Designing an antibody Fv against a MoaD family protein

The target is a MoaD family protein from Eubacteriales. Its site combines an acidic helix and the loop that follows it with a neighbouring patch of aromatic and aliphatic side chains.

Target sequence: MAIYVKFMSYLSNITGTSEYHIKNPCKTMEDVMEHLMDQFPDLREELFDEFGDIGYIYQIILNGRRILWPGEKEISVLPGDEILFLAFLGGG

Starting Fv: VH: QVQLQQSGGGSVKPGGSLKLSCSASGFTSLMAKYSWVRQTPEKRLEWVASMIILQPPQYPDTVKGRFTISRDTVKNIVYLQMSSLRSEDTAMYYCVRTRGPNQYWGQGTTVTVSS VL: DVLLTQTPLSLPVSLGEQASISCRSSQSLLDSNGYNLLEWYLQKPGQSPKLLIYKGSNRASGVPDRFSGSGSGTDFTLKISRVEAEDLGIYYCFQDLQTPYTFGGGTKLEIK

Predicted complex (target, then binder):
């Protein structure tokens, strides 16, 4: 059973896909994020500043609940969990 | 690799207008900060505009009300609209993209304001 | 406005020697997190400025380790441990703590 990841809006253009399934064992959101950053290197620069803080236009949703990053990076994850990355785009 | 290609410079009389363009290629970031920096003939560097997505642009008082920075996130173009130009605005104008430790500068565009 | 004063204005040096450039700020450049929002740039003849040091002491990507930034608050120093020909040009300090963001007047590094 996999962890299901969705990339919405602009982020799917960066990753090249709107959906991605993590089959590797992950225990925390930090494990998930490390896997995603290895798989999609351009996503790291887009999502995070040099201090590891998430950009203000982005949100991470775990099973319908917004999580704080990096403040809640140790939240447990389980096979079958759904993780959604949202981007709120400005003008243009 | 990100590359910034500038265009739109030239000569105008005082009171005139110009619009500078800065086209980004390669990986571009929504969270990147875009700035315009000018270099006077005396080689002084001056910040003249900056913007980050979904925040108000910032300007020094010397250009506020006359210059407008804007960004087309679909085309990846940053603009500097300049109006009410003065001889003191004569400079080489650079666009700059900053995201964390990564910073890129355009090649520069000359603006000359003279009678 | 924050005034940045660079000294010296011109710094003649022999290749292989150490160079030291000072930037003094009229106000502290420490932000609320304790970071010094002071950058150093090099502009070689005919080129755009290039970032060397950010946040007072961090080298930008690709910058050789012979460049080092130090200082805090109002006093900052850029050192080049062994000057090479490719290091020649004009050095600028820059603050982005508060608007208007400002540059120092520049220091020209040149061969003695």

All structures and outcomes here are computed predictions, untested by experiment. Numbering is sequential along each chain; binder residues carry VH or VL, and all others belong to the target.

At the start, VH Phe27, VH Leu30 and VH Met31 in CDR-H1 cover a surface that includes Ile14, Tyr10 and Ile57. CDR-H2 meets Tyr56 and Ile57, arginines in CDR-H3 engage Glu45, and VL reaches Glu50 and Phe51. Each candidate is made from and compared with the reference, the best design so far.

What follows from VH p.Gly100Leu with VL p.Asn33Arg?

Prediction: The candidate ranks better and becomes the reference. In CDR-H3, VH Leu100 rests against Glu50, which glycine only grazed, and in CDR-L1, VL Arg33 adds a contact with Phe51. VH Thr28 loses its backbone hydrogen bond to Tyr10. Broader coverage of the target loop may explain the gain, though neither mutation is isolated.

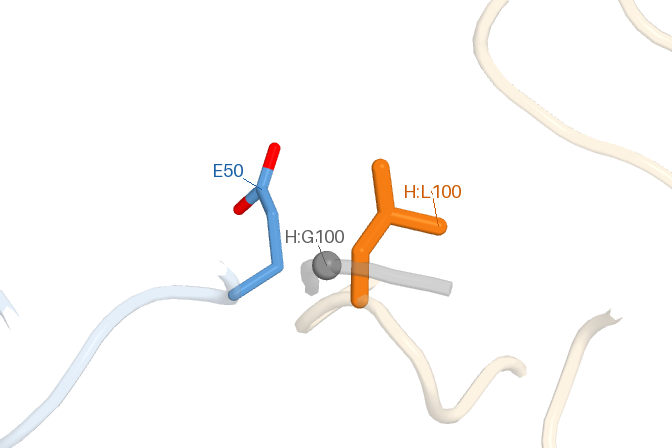
VH p.Gly100Leu beside Glu50, with the old side chain gray, the new one orange and the target blue. Only one of the repeated predictions is pictured each time, with dashes for its possible hydrogen bonds; the text goes by what most predictions agree on, which may be fewer bonds.

How does VH p.Tyr104Met fare?

Prediction: Predicted binding is essentially unchanged, and the reference stays. This CDR-H3 tyrosine only brushes Glu45, so there is probably little to lose when methionine makes no lasting contact. The VH Thr28 bond to Tyr10 returns.

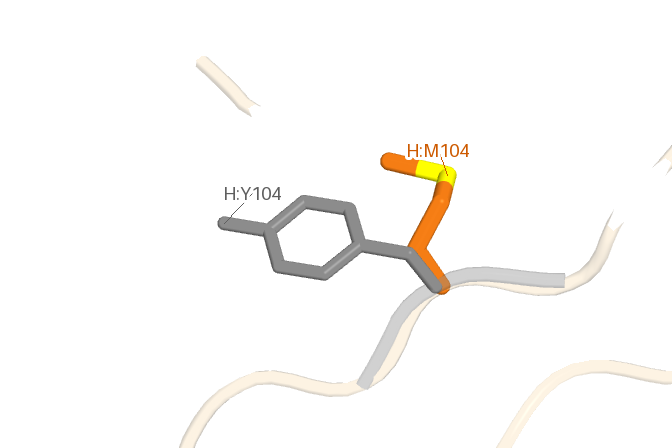
VH p.Tyr104Met, with the old binder laid onto the new pose and no target residue near enough to draw.

What happens with VH p.Ile53Glu and VH p.Pro101Glu?

Prediction: The pair ranks far worse and is dropped. VH Ile53 lies against Tyr56 and Leu89 and forms a backbone hydrogen bond to Tyr56, whereas VH Pro101 has no stable contact. The variant cannot be placed reliably, but adding negative charge near a hydrophobic patch on an acidic site is plausibly costly.

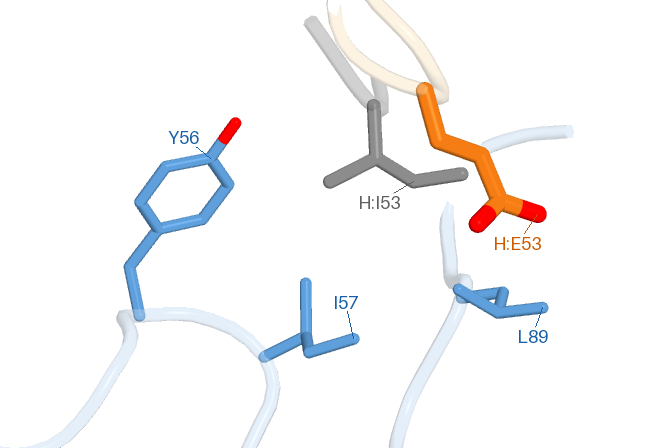
VH p.Ile53Glu laid onto the earlier pose, with Tyr56, Ile57 and Leu89.

What about VH p.Met31Phe with VL p.Lys55Val?

Prediction: The calculation strongly disfavors this candidate. In the reference, VH Met31 fits against Glu46 and Gly55 through Tyr58, while VL Lys55 forms a salt bridge with Glu50 and touches Phe51. No dependable pose emerges. A rigid ring may fit poorly where flexible methionine sits, and valine cannot form the bridge; either could be responsible.

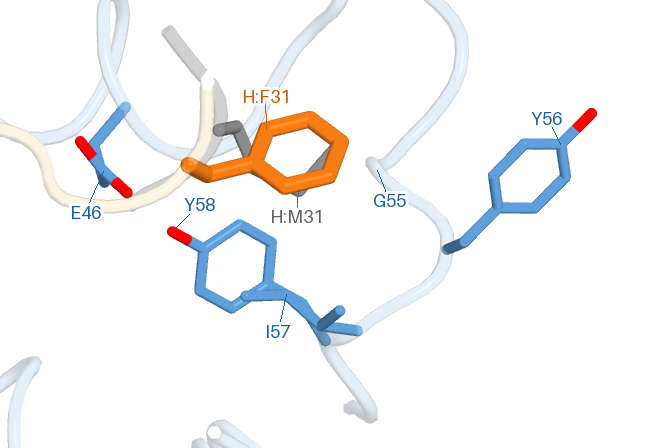
VH p.Met31Phe with Glu46, Gly55, Tyr56, Ile57 and Tyr58.

How do VH p.Thr28Lys and VH p.Gln58Glu affect the design?

Prediction: Predicted affinity is lower, so neither is kept. VH Lys28 settles against Ile14, which threonine hardly reached, while VH Phe27 loses its contacts with Ile14, Asp42 and Glu45. Lysine may displace its neighbour. VH position 58 has no steady contact either way, though its new charge could contribute.

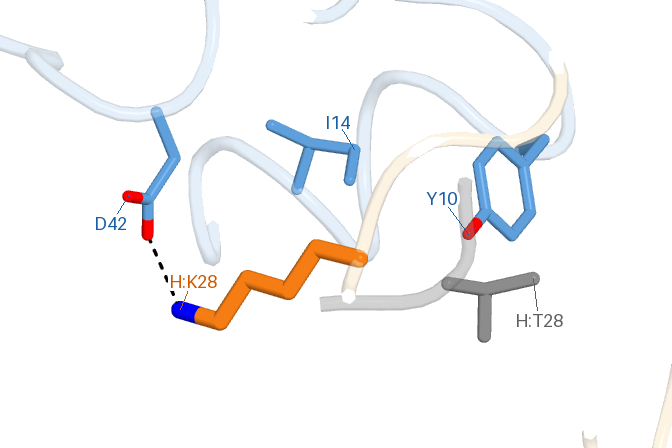
VH p.Thr28Lys with Tyr10, Ile14 and Asp42.

What does VH p.Ile52Arg do?

Prediction: Predicted binding is improved, and this becomes the reference. Both side chains at this CDR-H2 position only skim Tyr56, so the contacts do not explain the gain. Longer-range attraction to the acidic target is one possibility.

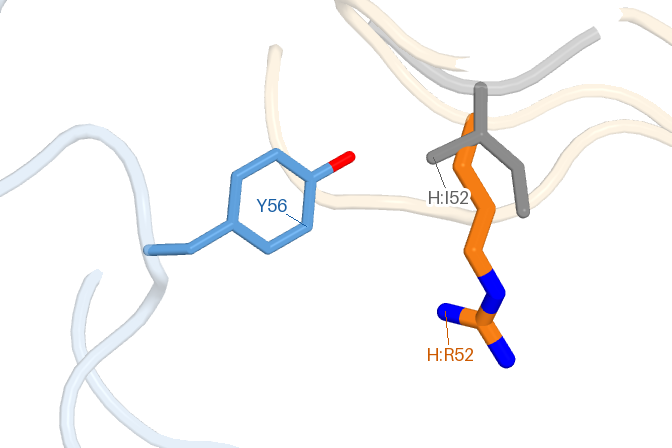
VH p.Ile52Arg beside Tyr56.

Where does VH p.Phe27Glu rank?

Prediction: It ranks worse and is set aside. The phenyl ring lies across Ile14, Asp42 and Glu45; glutamate instead brings negative charge close to the two acids. VH Met31 also stops packing against Glu46. Repulsion and lost packing probably act together.

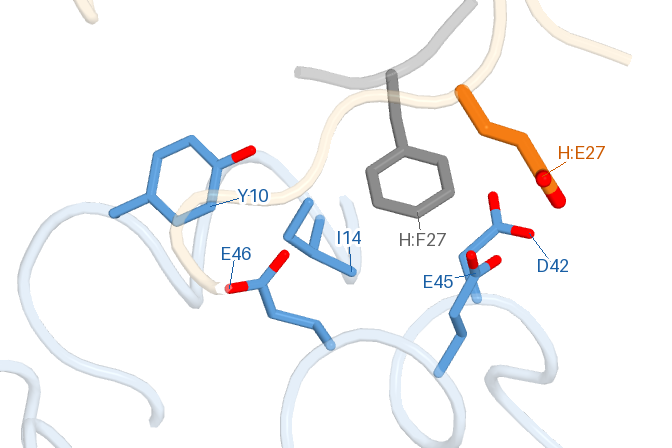
VH p.Phe27Glu with Tyr10, Ile14, Asp42, Glu45 and Glu46.

What comes of VH p.Gln55Tyr with VL p.Tyr35Asn?

Prediction: The candidate outperforms the reference in silico and replaces it. VH Tyr55 contacts Tyr56 as glutamine did, while VL Asn35 gives up most of tyrosine's contact with Phe51. Elsewhere, VH Ile53 gains packing against Leu89, VH Tyr104 a hydrogen bond to Glu45, and VL Tyr54 contact with Glu50. The benefit may come from this wider resettling, which cannot be assigned to either mutation.

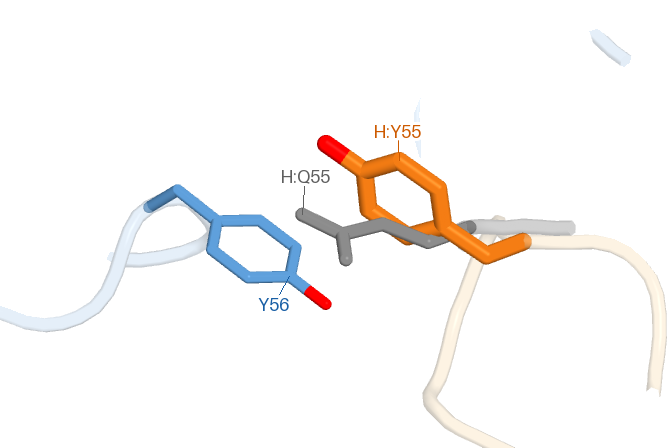
VH p.Gln55Tyr beside Tyr56.

What is the effect of VH p.Tyr104Asn?

Prediction: Predicted binding is sharply reduced, and tyrosine stays. Its hydrogen bond to Glu45 disappears, VH Met31 loses its backbone bond and packing with Glu46, and VH Ile53 loses packing with Tyr56. Methionine was tolerated here before that Glu45 bond formed, so the position may matter more now, or short, polar asparagine may support the loop less well.

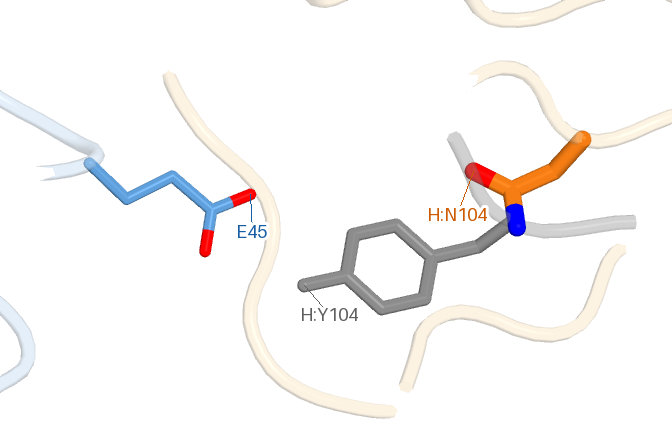
VH p.Tyr104Asn beside Glu45.

How does the pair VH p.Thr28Trp and VH p.Tyr55Gln compare?

Prediction: Predicted affinity is higher, and both enter the reference. The restored VH Gln55 keeps contact with Tyr56 and adds a hydrogen bond to it. VH Trp28 loses threonine's backbone bond to Tyr10 and finds no stable partner. The new bond may help, but an indirect effect of tryptophan cannot be excluded.

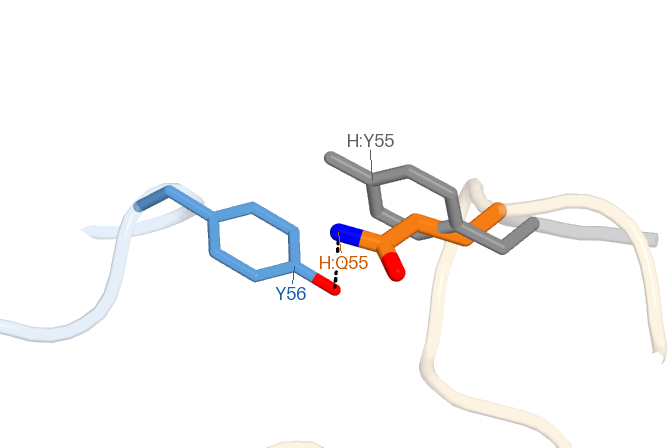
VH p.Tyr55Gln beside Tyr56.

What results from VH p.Ile53Leu with VL p.Tyr54Lys?

Prediction: The pair underperforms badly in silico and is discarded. VH Leu53 keeps the backbone bond to Tyr56 and contact with Ile57, but loses packing against Tyr56 and Leu89. In the framework, VL Lys54 scarcely reaches Glu50, where tyrosine rested. VH Leu54, VH Gln55 and VL Lys55 also lose packing. Shape may matter at both positions, since neither a close isomer nor a complementary charge preserves the fit.

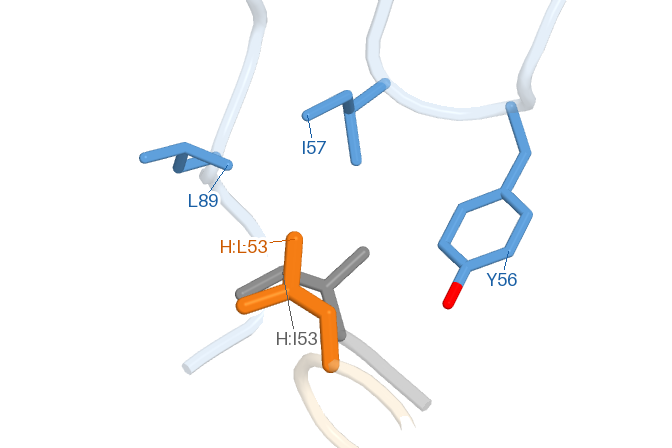
VH p.Ile53Leu with Tyr56, Ile57 and Leu89.

What if VH p.Leu54Tyr accompanies VH p.Tyr104Asn?

Prediction: The candidate ranks worse, leaving the reference in place. VH Tyr54 retains leucine's contacts with Ile57 and Leu89, reaches Gly90, and hydrogen bonds to the backbone of Leu89 and Gly90. VL Arg33 gains a salt bridge with Asp53, but VH Asn104 again lacks the Glu45 bond. Its earlier result makes asparagine the likelier cause; the value of VH Tyr54 alone is unknown.

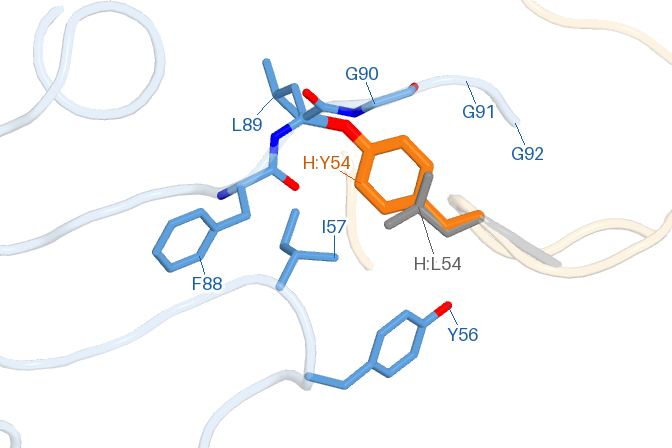
VH p.Leu54Tyr with Tyr56, Ile57 and Phe88 through Gly92.

How does the design respond to VH p.Arg99Gly?

Prediction: Predicted affinity is much lower, so arginine is retained. It hydrogen bonds to the backbone of Glu45, Glu46 and Phe48 and lies against Glu45 and Asp49; glycine does none of this. VL Tyr54 and VL Lys55 also lose their hold on the target loop, although VL Arg33 pairs with Asp53. VH Arg99 appears to anchor the end of the helix, where exposed carbonyls suit a positive donor.

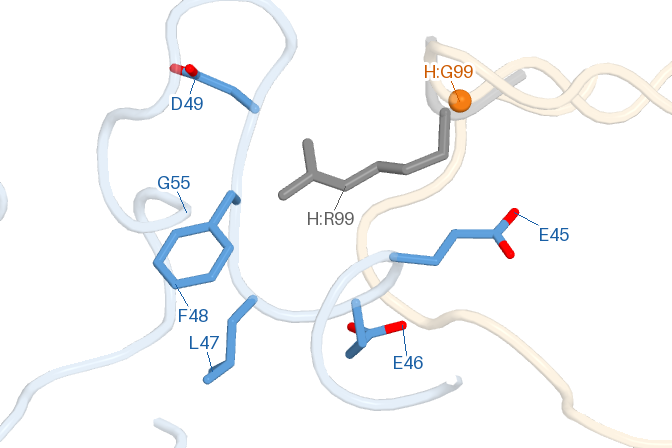
VH p.Arg99Gly with Glu45 through Asp49 and Gly55.

What do VH p.Ile53Val and VH p.Leu54Pro do together?

Prediction: They are heavily disfavored by the calculation and not adopted. VH Val53 keeps only the backbone bond to Tyr56, and VH Pro54 touches Tyr56, so neither position covers Ile57 or Leu89 any longer. VH Phe27, VH Gln55 and VL Lys55 shed contacts too. The smaller side chains probably underfill the patch, and proline may distort the loop.

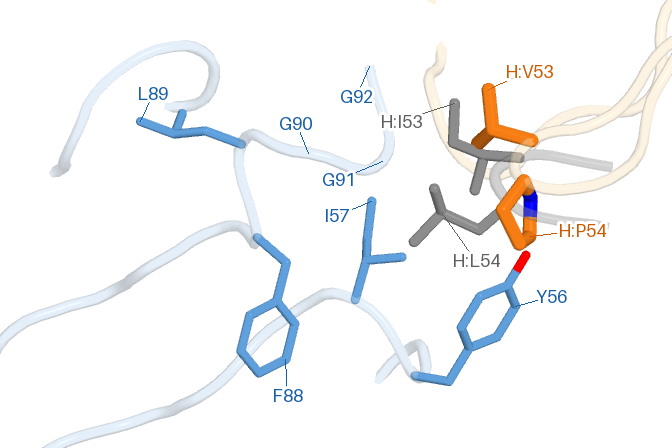
VH p.Ile53Val and VH p.Leu54Pro with Tyr56, Ile57 and Phe88 through Gly92.

What is expected of VH p.Arg99Ala with VH p.Asn102Pro?

Prediction: Predicted binding is greatly reduced, and the reference stands. Alanine loses the arginine's backbone bonds, and proline loses asparagine's contact with Glu45. VL Tyr54 and VL Lys55 let go of Glu50. New salt bridges, VH Arg52 to Glu50 and VL Arg33 to Asp53, apparently cannot compensate. This fits an anchoring role for VH Arg99, though proline may add to the damage.

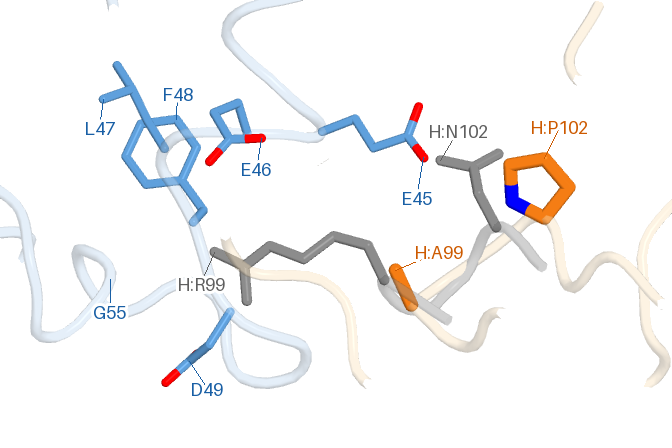
VH p.Arg99Ala and VH p.Asn102Pro with Glu45 through Asp49 and Gly55.

How does VH p.Asn102Lys perform?

Prediction: It ranks about level and is not carried forward. Lysine keeps the contact with Glu45 and adds a salt bridge, while VH Gln55 loses packing with Tyr56. Since VH Arg97 already pairs with Glu45, another positive partner may add little.

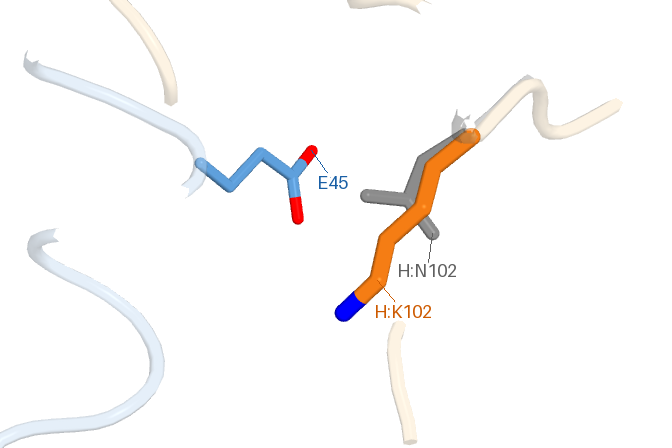
VH p.Asn102Lys beside Glu45.

What happens when VH p.Asn102Arg joins VH p.Tyr104Asp?

Prediction: The candidate underperforms in silico and is not kept. VH Arg102 trades packing for a salt bridge with Glu45, but VH Asp104 loses tyrosine's hydrogen bond, and VL Tyr54 leaves Glu50. Replacing the tyrosine with an acid plausibly outweighs the new bridge.

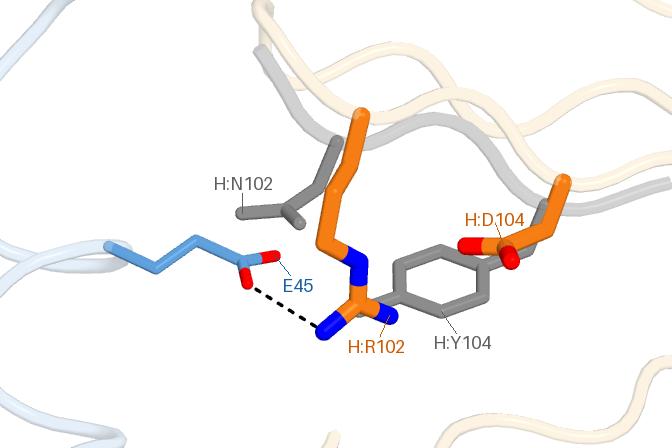
VH p.Asn102Arg and VH p.Tyr104Asp beside Glu45.

The best design overall is the reference established by VH p.Thr28Trp and VH p.Tyr55Gln. It ranks far better than the start, and its interface is confidently predicted. Its net mutations are VH p.Thr28Trp, VH p.Ile52Arg, VH p.Gly100Leu, VL p.Asn33Arg and VL p.Tyr35Asn.

Final Fv: VH: QVQLQQSGGGSVKPGGSLKLSCSASGFWSLMAKYSWVRQTPEKRLEWVASMRILQPPQYPDTVKGRFTISRDTVKNIVYLQMSSLRSEDTAMYYCVRTRLPNQYWGQGTTVTVSS VL: DVLLTQTPLSLPVSLGEQASISCRSSQSLLDSRGNNLLEWYLQKPGQSPKLLIYKGSNRASGVPDRFSGSGSGTDFTLKISRVEAEDLGIYYCFQDLQTPYTFGGGTKLEIK

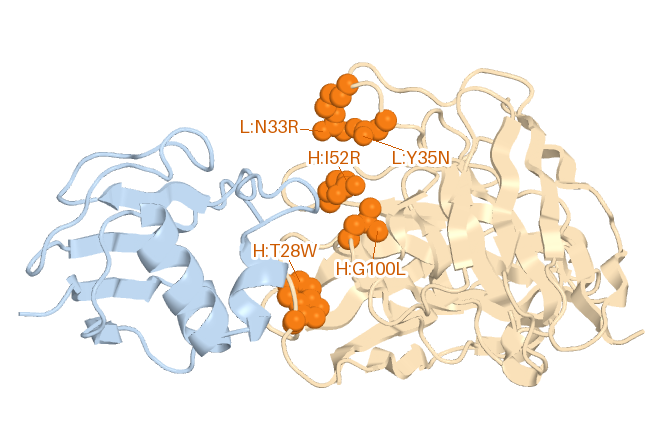
The whole final complex, with the target pale blue, the binder pale orange and side chains that differ from the start as orange spheres.

Against the acidic helix, the predictions favor an arginine at VH 99 that bonds to the target backbone, supported by VH Arg97 and VH Tyr104 at Glu45 and VH Ser29 at Glu46. Alongside, they favor closely fitting hydrophobic side chains: VH Phe27 over Ile14, and VH Leu30, VH Met31, VH Ile53 and VH Leu54 around Ile57, with VH Gln55 bonding to Tyr56. The loop bearing Glu50 and Phe51 is covered by VH Leu100, VL Tyr54 and the positive VL Arg33 and VL Lys55.

The calculation disfavors an acid at VH 27, small residues at VH 99, short polar residues at VH 104, and every tested pair that alters VH Met31 or VH Ile53. Extra salt bridges alone do not ensure higher predicted affinity, so the favored approach is to extend contact at the edges while preserving the central packing and backbone hydrogen bonds.